# Reading a nanobody interface around an exposed tryptophan

## The helix tryptophan and its neighbors

The most distinctive feature of this site is a tryptophan on a target helix, a broad aromatic surface with an alanine and a lysine close by. A flexible-looking acidic loop, with a phenylalanine of its own, completes the main landing area. The target is an integron-associated effector binding protein domain-containing protein from bacteria, and the binder is a nanobody. Everything here about structure and binding comes from computer prediction; no assay has measured any of it.

Target sequence: MKLYVNEIVRTNNFEDDDIMNKILGMWDTFYKNNDDYKGKVYAIYHDYESDYKGDYSLALCTEDISADKFFEVDFANSIEYKCSGKDEIANVWKRIWEDEEENKIQRKYDIDCEEYKEDGSVVIHLF

Starting nanobody sequence: EVQLVESGGGLVQAGGSLRLSCVASGITLNLFRMAWYRQPPGNERDWVATILFDWTKYADSVKGRFTVSRDNAKNTLYLQMNSLEPEDTATYYCWDGPSQIWGQGTLVTVSS

This is the structural model for those sequences.
């Protein structure tokens, strides 16, 4: 499936003191430019410097708002972690990192995706 | 009102140790991501150490000498600094990720 890049930031979970402004600003800019958009949104982690402690890019993507840059994604090949809502995303990433450190999963650090569903749930896909 | 208050700075000789504290006050913060930064005299603020959930990361210049930890019951972040060098002289700042709040800093001076 093709996911068009509508906004993008570069940050680091451990070192960037501006991370919340970058992420919230990315979402604010997206909806300011697309105030009538009601469809699904996908947040794609990519261009990892290393593992989860390194720098990465985060792109806000859609199926419907065409742009020059896009990702080709096959969700059938993903490991899924389900969040009942946005408030759980951080705790689910904590579990993913625990599973990785305990060798329960192996991550490629190519791309990973947060799928924001219309019912308010979120699915984290590891590829 | 939410505040972060650093303490424990002072004058110490090279090779010595200090323990910095950062106490959060006001509304209970979500302390899942906190960090230490430092600003050497006349220089930019540099990242020192982060604690995020149960994981830590350190700047290369302090790795093996500094340890970040926290006590959630006391709403307190710690920085244990060992084997201090004159290059560690700086004002040390505590930072809370969820609130984006900075402390006012505590000065550490390492004499040779």
């Amino acid at each position: 499936m093709k996911l068009y890049v509508n906004e993008i930031v570069r940050t680091n979970n451990f070192e960037d003191d501006d991370i919340m402004n970058k992420i919230l600003g990315m979402w604010d800019t997206f909806y300011k430019n697309n105030d009538d958009y009601k469809g699904k949104v996908y947040a794609i982690y990519h261009d990892y410097e290393s593992d989860y402690k390194g720098d990465y890019s985060l792109a806000l993507c859609t199926e419907d708002i065409s742009a020059d840059k896009f990702f080709e994604v096959d969700f059938a090949n993903s490991i899924e972690y389900k969040c009942s809502g946005k408030d759980e995303i951080a705790n689910v990433w904590k579990r993913i990192w625990e599973d990785e450190e305990e060798n329960k999963i192996q991550r490629k650090y190519d791309i990973d995706c947060e799928e924001y569903k219309e019912d308010g749930s979120v699915v984290i896909h590891l590829f | 009102e939410v505040q972060l208050v650093e303490s424990g700075g002072g004058l110490v000789q090279a090779g010595g140790s200090l323990r910095l504290s950062c106490v959060a006050s006001g509304i209970t913060l979500n302390l899942f991501r906190m960090a230490w930064y430092r600003q050497p005299p006349g220089n930019e603020r540099d990242w020192v150490a982060t604690i995020l959930f149960d994981w830590t990361k350190y700047a290369d210049s302090v790795k093996g000498r500094f340890t970040v930890s926290r006590d959630n019951a006391k709403n307190t972040l710690y920085l244990q600094m060992n084997s201090l060098e004159p290059e560690d002289t700086a004002t040390y700042y505590c930072w809370d990720g969820p609130s984006q709040i900075w402390g006012q800093g505590t000065l550490v001076t390492v004499s040779s």

Residues are numbered sequentially along each chain, so the nanobody numbers are not those of a standard antibody scheme.

The target's tryptophan is W97, and the loop phenylalanine is F14. In the starting model, the binder's L52 touches both, while its F53 lies against A90, K94 and W97. W55, also in CDR2, covers F14, Y52, K53, K94, W97 and E98. On the loop side, binder K57 forms a salt bridge with target E15, and R33, Y37, W47 and T50 hydrogen-bond to the loop's backbone. Binder W95 and W102 rest on D17. This design is the first incumbent; a later design replaces it only if it is predicted to bind better.

## The CDR2 tip and the CDR3 glycine

The first design carries F53I and G97N. Regarding the target, this double variant is predicted to be a worse binder than the incumbent. F53 sits on A90, K94 and W97, whereas G97 makes only marginal contact with M20. The model does not place either new side chain reliably. One plausible reason is that isoleucine lacks the aromatic ring F53 offers W97, but G97N may share the blame. The incumbent stays.

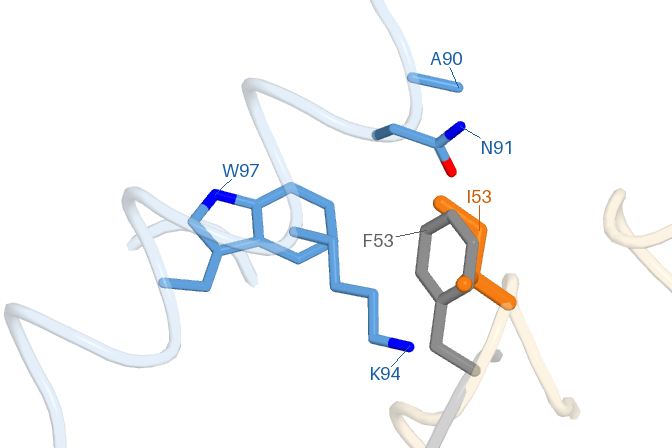
Close-up of F53I near target residues A90, N91, K94 and W97, with the old side chain gray, the new one orange and the target blue. These views use one predicted model apiece and draw its polar contacts as dashes; some don't hold up in repeat predictions, and the text doesn't count them.

## CDR1 and CDR3 beside the acidic loop

The next design combines R33Q and Q100N. Grafting R33Q and Q100N onto the incumbent is predicted to improve its grip on the target. R33 reaches the backbone of N13, F14 and D16 and lies against N13 and F14; Q33 keeps only the hydrogen bond to the backbone of N13. In CDR3, Q100 rests on M20, while N100 has slight contact with D17 and N21. On paper the interface has shrunk, so the contacts don't explain the gain, and the two mutations can't be separated. Both carry forward.

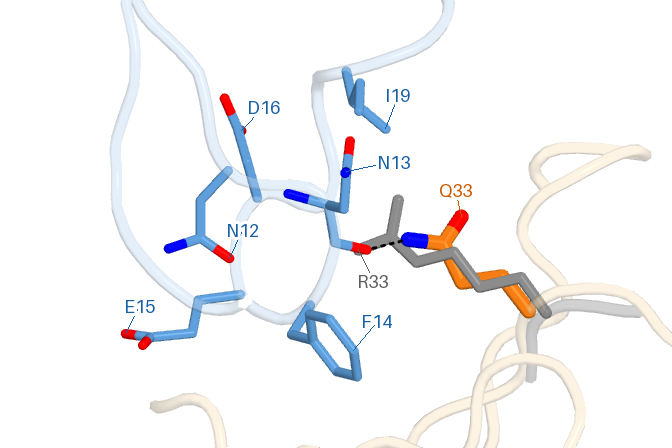
Close-up of R33Q near target residues N12, N13, F14, E15, D16 and I19.

## The hydrophobic pair on F14 and W97

L52M and F53G come next, together. According to the structural model, L52M with F53G greatly decreases binding to the target. The pair they replace covers F14, A90, K94 and W97, and the variant has no trustworthy pose. Glycine has no side chain to cover W97, which probably hurts, though the share owed to L52M is unknown. The incumbent stays.

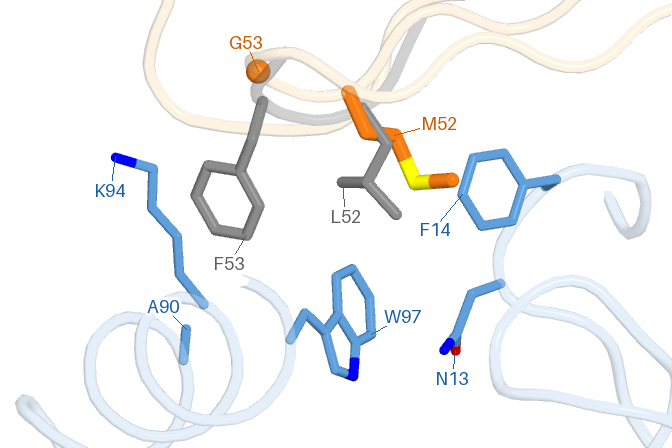
Close-up of L52M and F53G, laid onto the earlier design's pose, near target residues N13, F14, A90, K94 and W97.

N100P is tested alone. It seems that the N100P variant binds the target far less strongly than the incumbent, by prediction. N100 has only light contact with D17 and N21, so lost contact is a poor explanation. Proline restricts the backbone, and it may disturb the shape of CDR3; the variant's pose is too uncertain to show this. N100 remains.

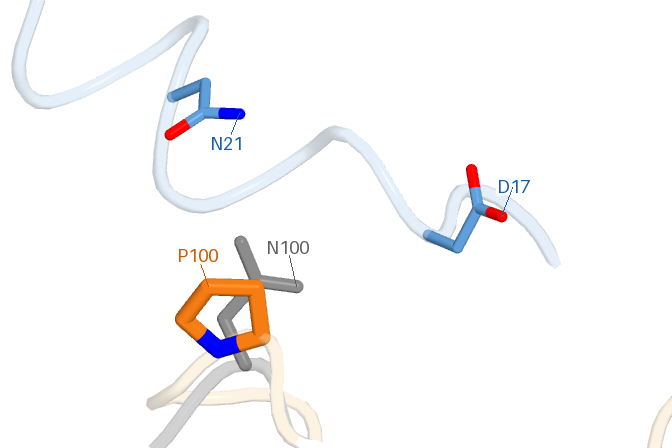
Close-up of N100P, laid onto the earlier design's pose, near target residues D17 and N21.

Another design pairs F32W in CDR1 with L52S in CDR2. Predicted affinity for the target after F32W and L52S: greatly reduced. F32 merely brushes A90, while L52 lies on F14 and W97. The model gives no dependable placement for W32 or S52. Serine is smaller and more polar than leucine, a likely poor match for two aromatic neighbors, but the larger W32 could contribute too. Neither mutation is kept.

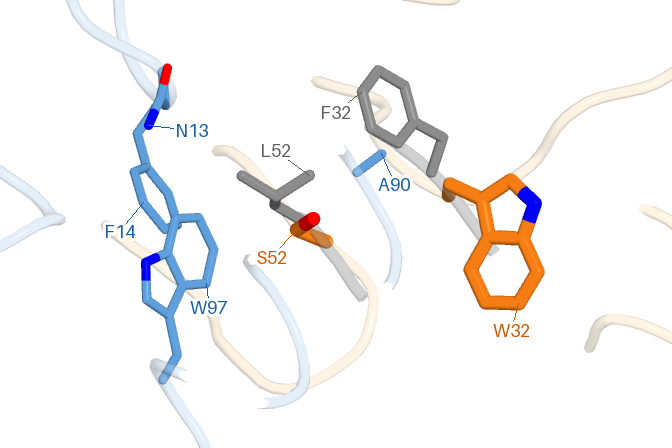
Close-up of F32W and L52S, laid onto the earlier design's pose, near target residues N13, F14, A90 and W97.

L52I and F53I then change both neighbors to isoleucine. Regarding the target, this variant is predicted to be a far worse binder than the incumbent. Both positions stay greasy, yet the model can't settle on how the variant docks. Hydrophobicity alone is apparently not enough; losing the aromatic ring at position 53 may matter, although the effects are not separable. L52 and F53 stay.

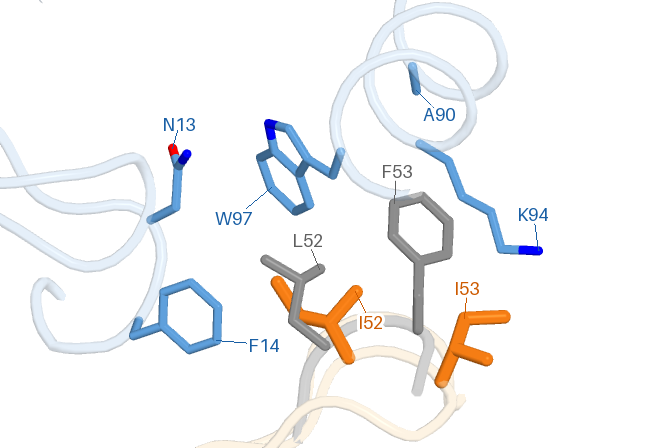
Close-up of L52I and F53I, laid onto the earlier design's pose, near target residues N13, F14, A90, K94 and W97.

The next pair is L52M and N100Q. Grafting L52M and N100Q onto the incumbent is predicted to loosen its grip on the target severely. L52 holds F14 and W97, and N100 lightly meets D17 and N21; the variant's own contacts are unresolved. Methionine is hydrophobic too, and glutamine at position 100 is what the starting design carries, so neither swap offers an obvious culprit. The incumbent stands.

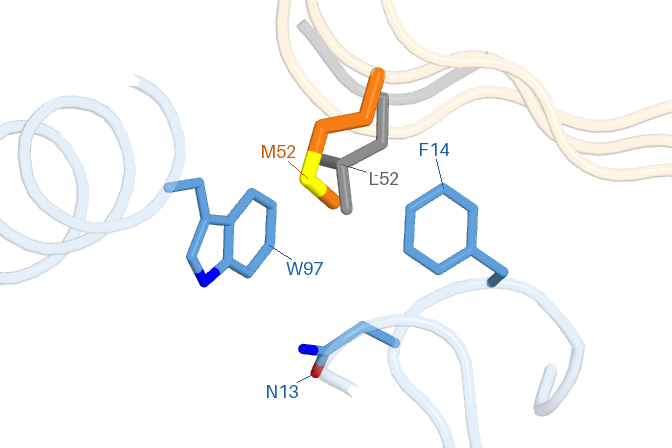
Close-up of L52M, laid onto the earlier design's pose, near target residues N13, F14 and W97.

## CDR2 position 55, facing Y52 and W97

W55M is a single mutation. According to the structural model, W55M increases binding to the target. W55 spreads over F14, Y52, K53, K94, W97 and E98 and hydrogen-bonds to Y52. M55 gives up that hydrogen bond and keeps F14, Y52 and W97. The smaller, still hydrophobic side chain evidently suffices in the model, but the contacts don't show why it does better. M55 joins the incumbent.

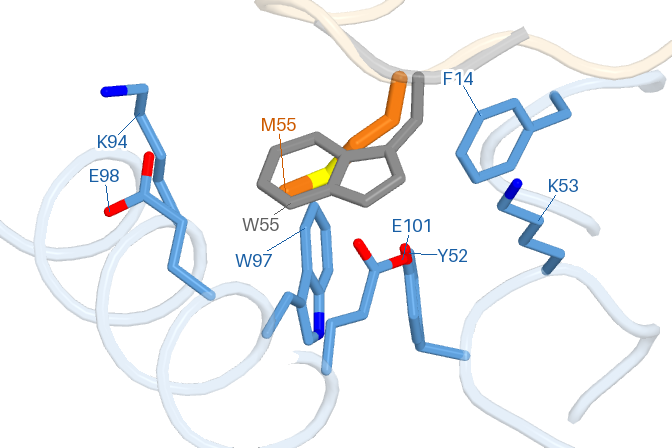
Close-up of W55M near target residues F14, Y52, K53, K94, W97, E98 and E101.

## The CDR3 glycine near I19 and M20

L29I in CDR1 is now combined with G97Y in CDR3. It seems that this variant binds the target far less strongly than the incumbent, by prediction. Position 29 has no steady target contact with either residue. G97 only grazes M20, whereas Y97 lies against both I19 and M20. The added contact does not pay off; tyrosine's bulk may be the problem, though L29I is a second variable. Both mutations are dropped.

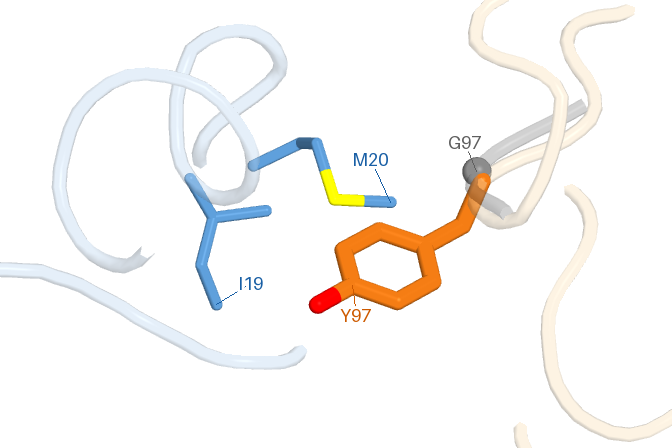
Close-up of G97Y near target residues I19 and M20.

## The aromatic contact with A90, K94 and W97

L52F and F53S together move the aromatic ring one position along. Predicted affinity for the target after L52F and F53S: greatly reduced. The incumbent's L52 meets F14 and W97, and its F53 meets A90, K94 and W97; no reliable pose shows what replaces them. Small, polar serine is probably a poor cover for W97, and F52 seemingly does not compensate. The original pair stays.

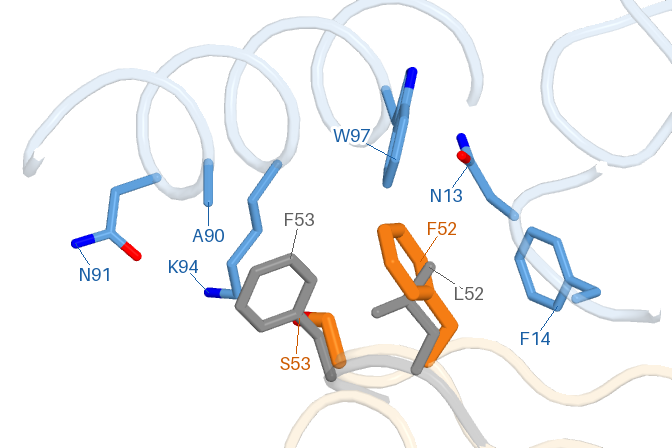
Close-up of L52F and F53S, laid onto the earlier design's pose, near target residues A90, N91, K94, W97, N13 and F14.

F53V and N100G follow. Regarding the target, this variant is predicted to be a far worse binder than the incumbent. Here the contacts are informative: V53 keeps K94 but loses A90 and W97, and G100 has no steady contact. Binder Y37 also loses its hydrogen bond to the backbone of D17. Valine is probably too small to replace phenylalanine, but N100G is a confounder. Neither is retained.

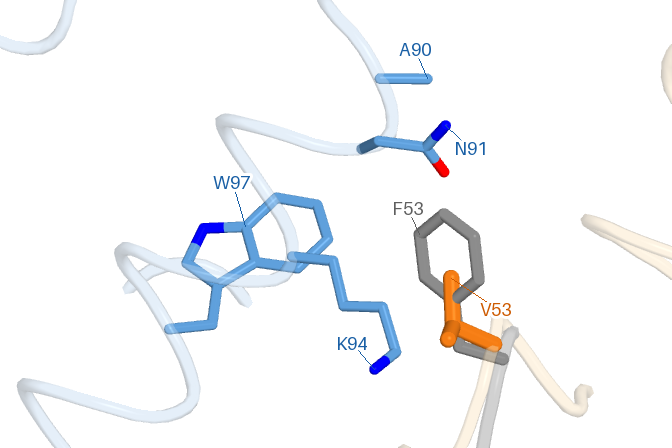
Close-up of F53V near target residues A90, N91, K94 and W97.

Q33R and F53D are tried together, with the first restoring the starting residue. Grafting Q33R and F53D onto the incumbent is predicted to loosen its grip on the target severely. R33 regains D16's backbone as well as contact with N13 and F14. D53 forms a salt bridge with K94, but it loses A90 and W97 and sits near the like-charged E98. Nearby, L52 gains N13 and loses W97. The likely lesson is that a salt bridge does not repay the lost hydrophobic cover, with Q33R's share unresolved. Q33 and F53 stay.

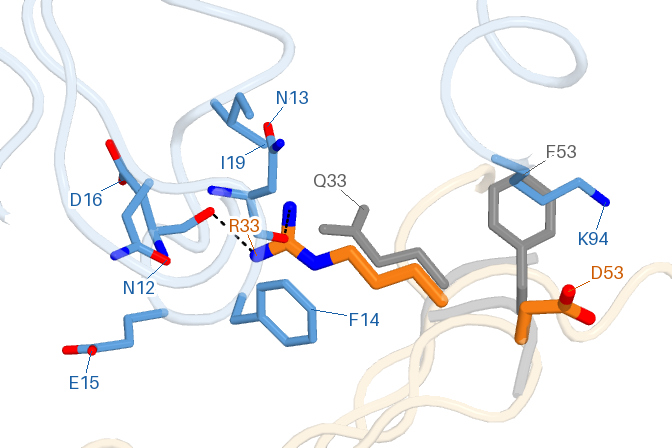
Close-up of Q33R and F53D near target residues N12, N13, F14, E15, D16, I19 and K94.

F32W returns, this time with F53L. According to the structural model, F32W with F53L greatly decreases binding to the target. F32 has no steady contact in this incumbent, so the known loss is F53's cover of A90, K94 and W97. Leucine is hydrophobic but not aromatic, which may be why it falls short; the uncertain pose and the bulkier W32 leave room for doubt. The incumbent stays.

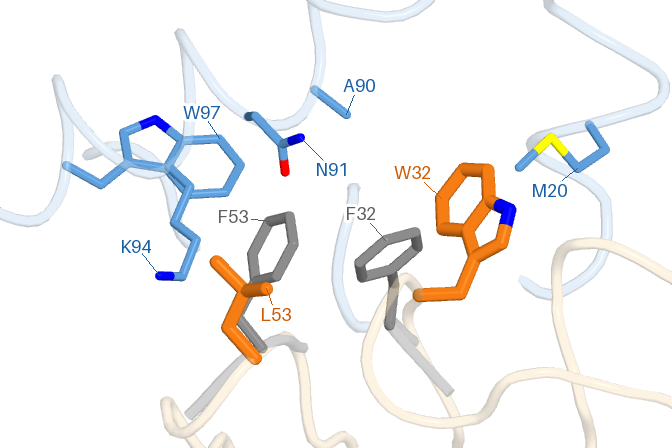
Close-up of F53L and F32W, laid onto the earlier design's pose, near target residues M20, A90, N91, K94 and W97.

## Position 97 beside the acidic loop

G97E is tested alone. It seems that the G97E variant binds the target far less strongly than the incumbent, by prediction. G97 makes only slight contact with M20, and E97 has no dependable pose. Glutamate adds both bulk and negative charge near a loop that already carries E15, D16 and D17, so crowding or repulsion could contribute. Glycine stays.

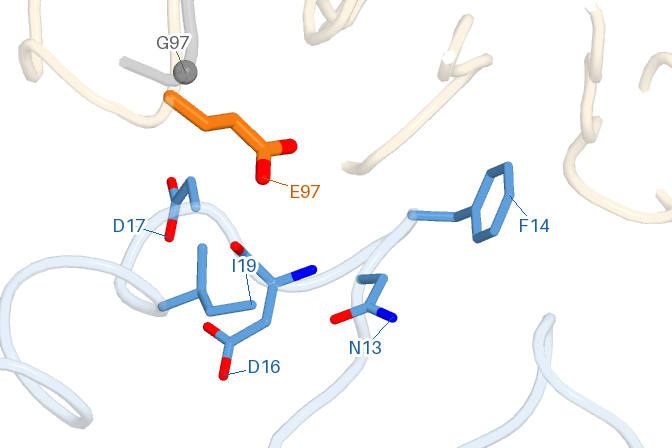
Close-up of G97E, laid onto the earlier design's pose, near target residues N13, F14, D16, D17 and I19.

## The CDR1 edge

L29I reappears, now with L31D. Predicted affinity for the target after L29I and L31D: greatly improved. Neither position has a steady target contact before or after, so the contacts don't explain the gain. An acidic D31 might feel a weak, longer-range attraction to the basic K94, but that is only a possibility, and the two mutations aren't separated. Both enter the incumbent.

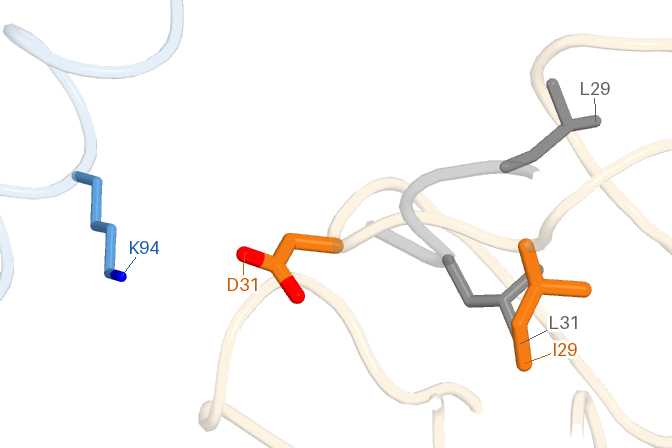
Close-up of L31D and L29I near target residue K94.

D31N and L52M are then combined. Regarding the target, this variant is predicted to be a worse binder than the incumbent. N31, like D31, makes no steady contact, and M52 still touches F14 and W97 just as L52 does. Losing the negative charge at position 31 may matter, but so may the change in side-chain shape at 52. D31 and L52 remain.

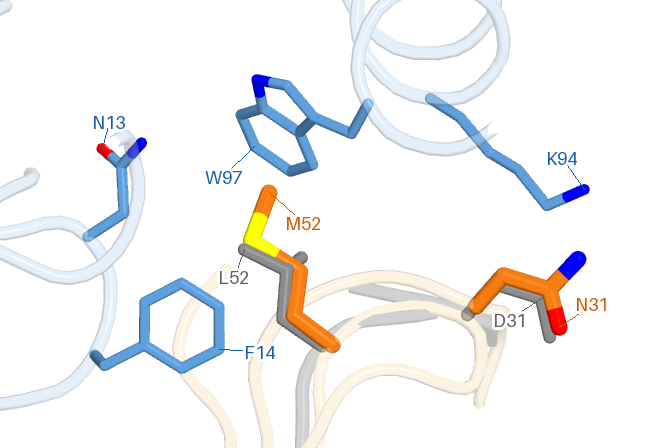
Close-up of L52M and D31N near target residues N13, F14, K94 and W97.

## The CDR2 core and its CDR1 neighbor

L52G isolates position 52. Grafting L52G onto the incumbent is predicted to loosen its grip on the target severely. L52 lies against F14 and W97; glycine brings no side chain to either, and the docking becomes uncertain. Lost hydrophobic cover is the simplest inference. L52 stays.

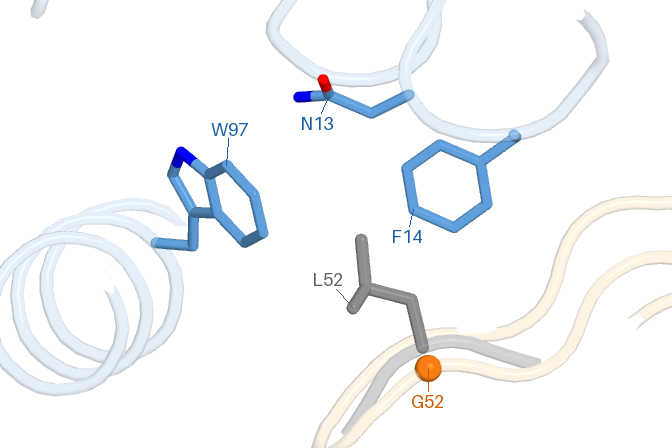
Close-up of L52G, laid onto the earlier design's pose, near target residues N13, F14 and W97.

M55R is paired with N100Q. According to the structural model, M55R with N100Q greatly decreases binding to the target. M55 rests on F14, Y52 and W97, while N100 makes slight contact with D17 and N21. Arginine puts a positive charge where K53 and K94 are close, which may be unfavorable, but the pose is unreliable and N100Q could contribute. Neither is carried forward.

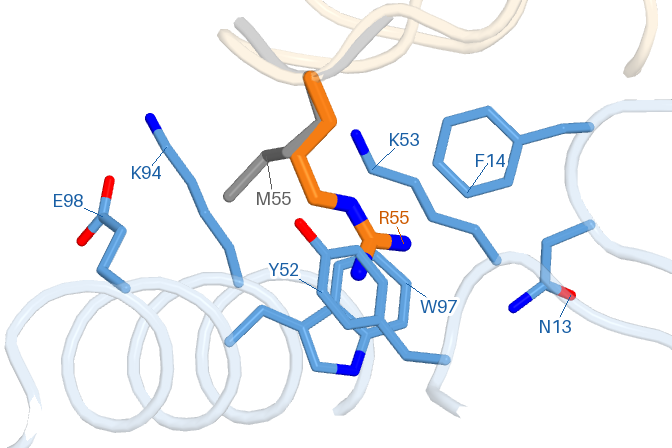
Close-up of M55R, laid onto the earlier design's pose, near target residues N13, F14, Y52, K53, K94, W97 and E98.

F32G and L52F make up another double variant. It seems that this variant binds the target far less strongly than the incumbent, by prediction. In this incumbent F32 lies against A90, a contact glycine cannot supply with a side chain. L52 covers F14 and W97, and the model does not establish where F52 goes. Either change could be responsible, and the incumbent stands.

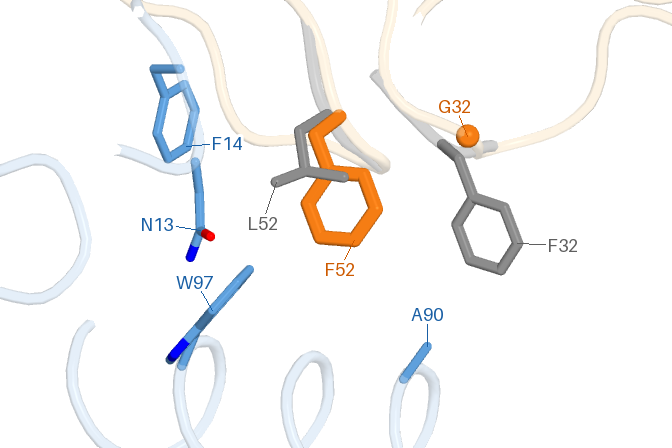
Close-up of L52F and F32G, laid onto the earlier design's pose, near target residues N13, F14, A90 and W97.

## The assembled interface

The best design overall is the one that brought in L29I and L31D, on top of R33Q, Q100N and W55M. It is predicted to bind far better than the starting nanobody, and its modelled interface is confident.

Best nanobody sequence: EVQLVESGGGLVQAGGSLRLSCVASGITINDFQMAWYRQPPGNERDWVATILFDMTKYADSVKGRFTVSRDNAKNTLYLQMNSLEPEDTATYYCWDGPSNIWGQGTLVTVSS

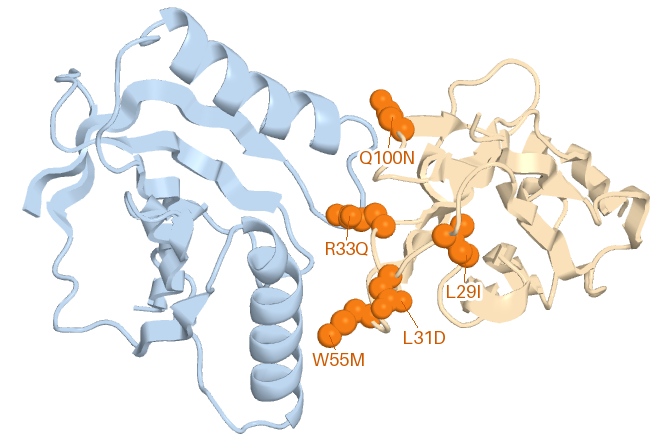
The whole final complex, with the target pale blue, the binder pale orange and the side chains that differ from the start shown as orange spheres.

## What this target wants from a binder

The predictions favor a hydrophobic CDR2 centered on F14 and W97. Leucine is the best residue tried at position 52: glycine alone is severely damaging, and every other replacement loses in company with a second mutation. At 53, phenylalanine covers A90, K94 and W97 better than any alternative tried, whether aliphatic, small or acidic, though each came with a partner. At 55, methionine is favored over tryptophan, so more contact is not automatically better; arginine fares badly alongside N100Q.

In CDR3, the predictions favor glycine at 97. Glutamate fails alone, and asparagine and tyrosine fail in pairs. Avoid proline at 100; asparagine is the safer choice there, though its own benefit is unproven. In CDR1, Q33 and the I29 and D31 pair belong to successful combinations, so their individual credit remains open. Keeping F32 is prudent, since its replacements were tested only in losing pairs.

Around the acidic loop, the model supports keeping K57 for its salt bridge with E15, T50, Y37 and W47 for their hydrogen bonds to the loop backbone, and W95 and W102 against D17. T56 adds a hydrogen bond from its own backbone to K53. None of these residues was varied, so their importance is inferred from contacts alone.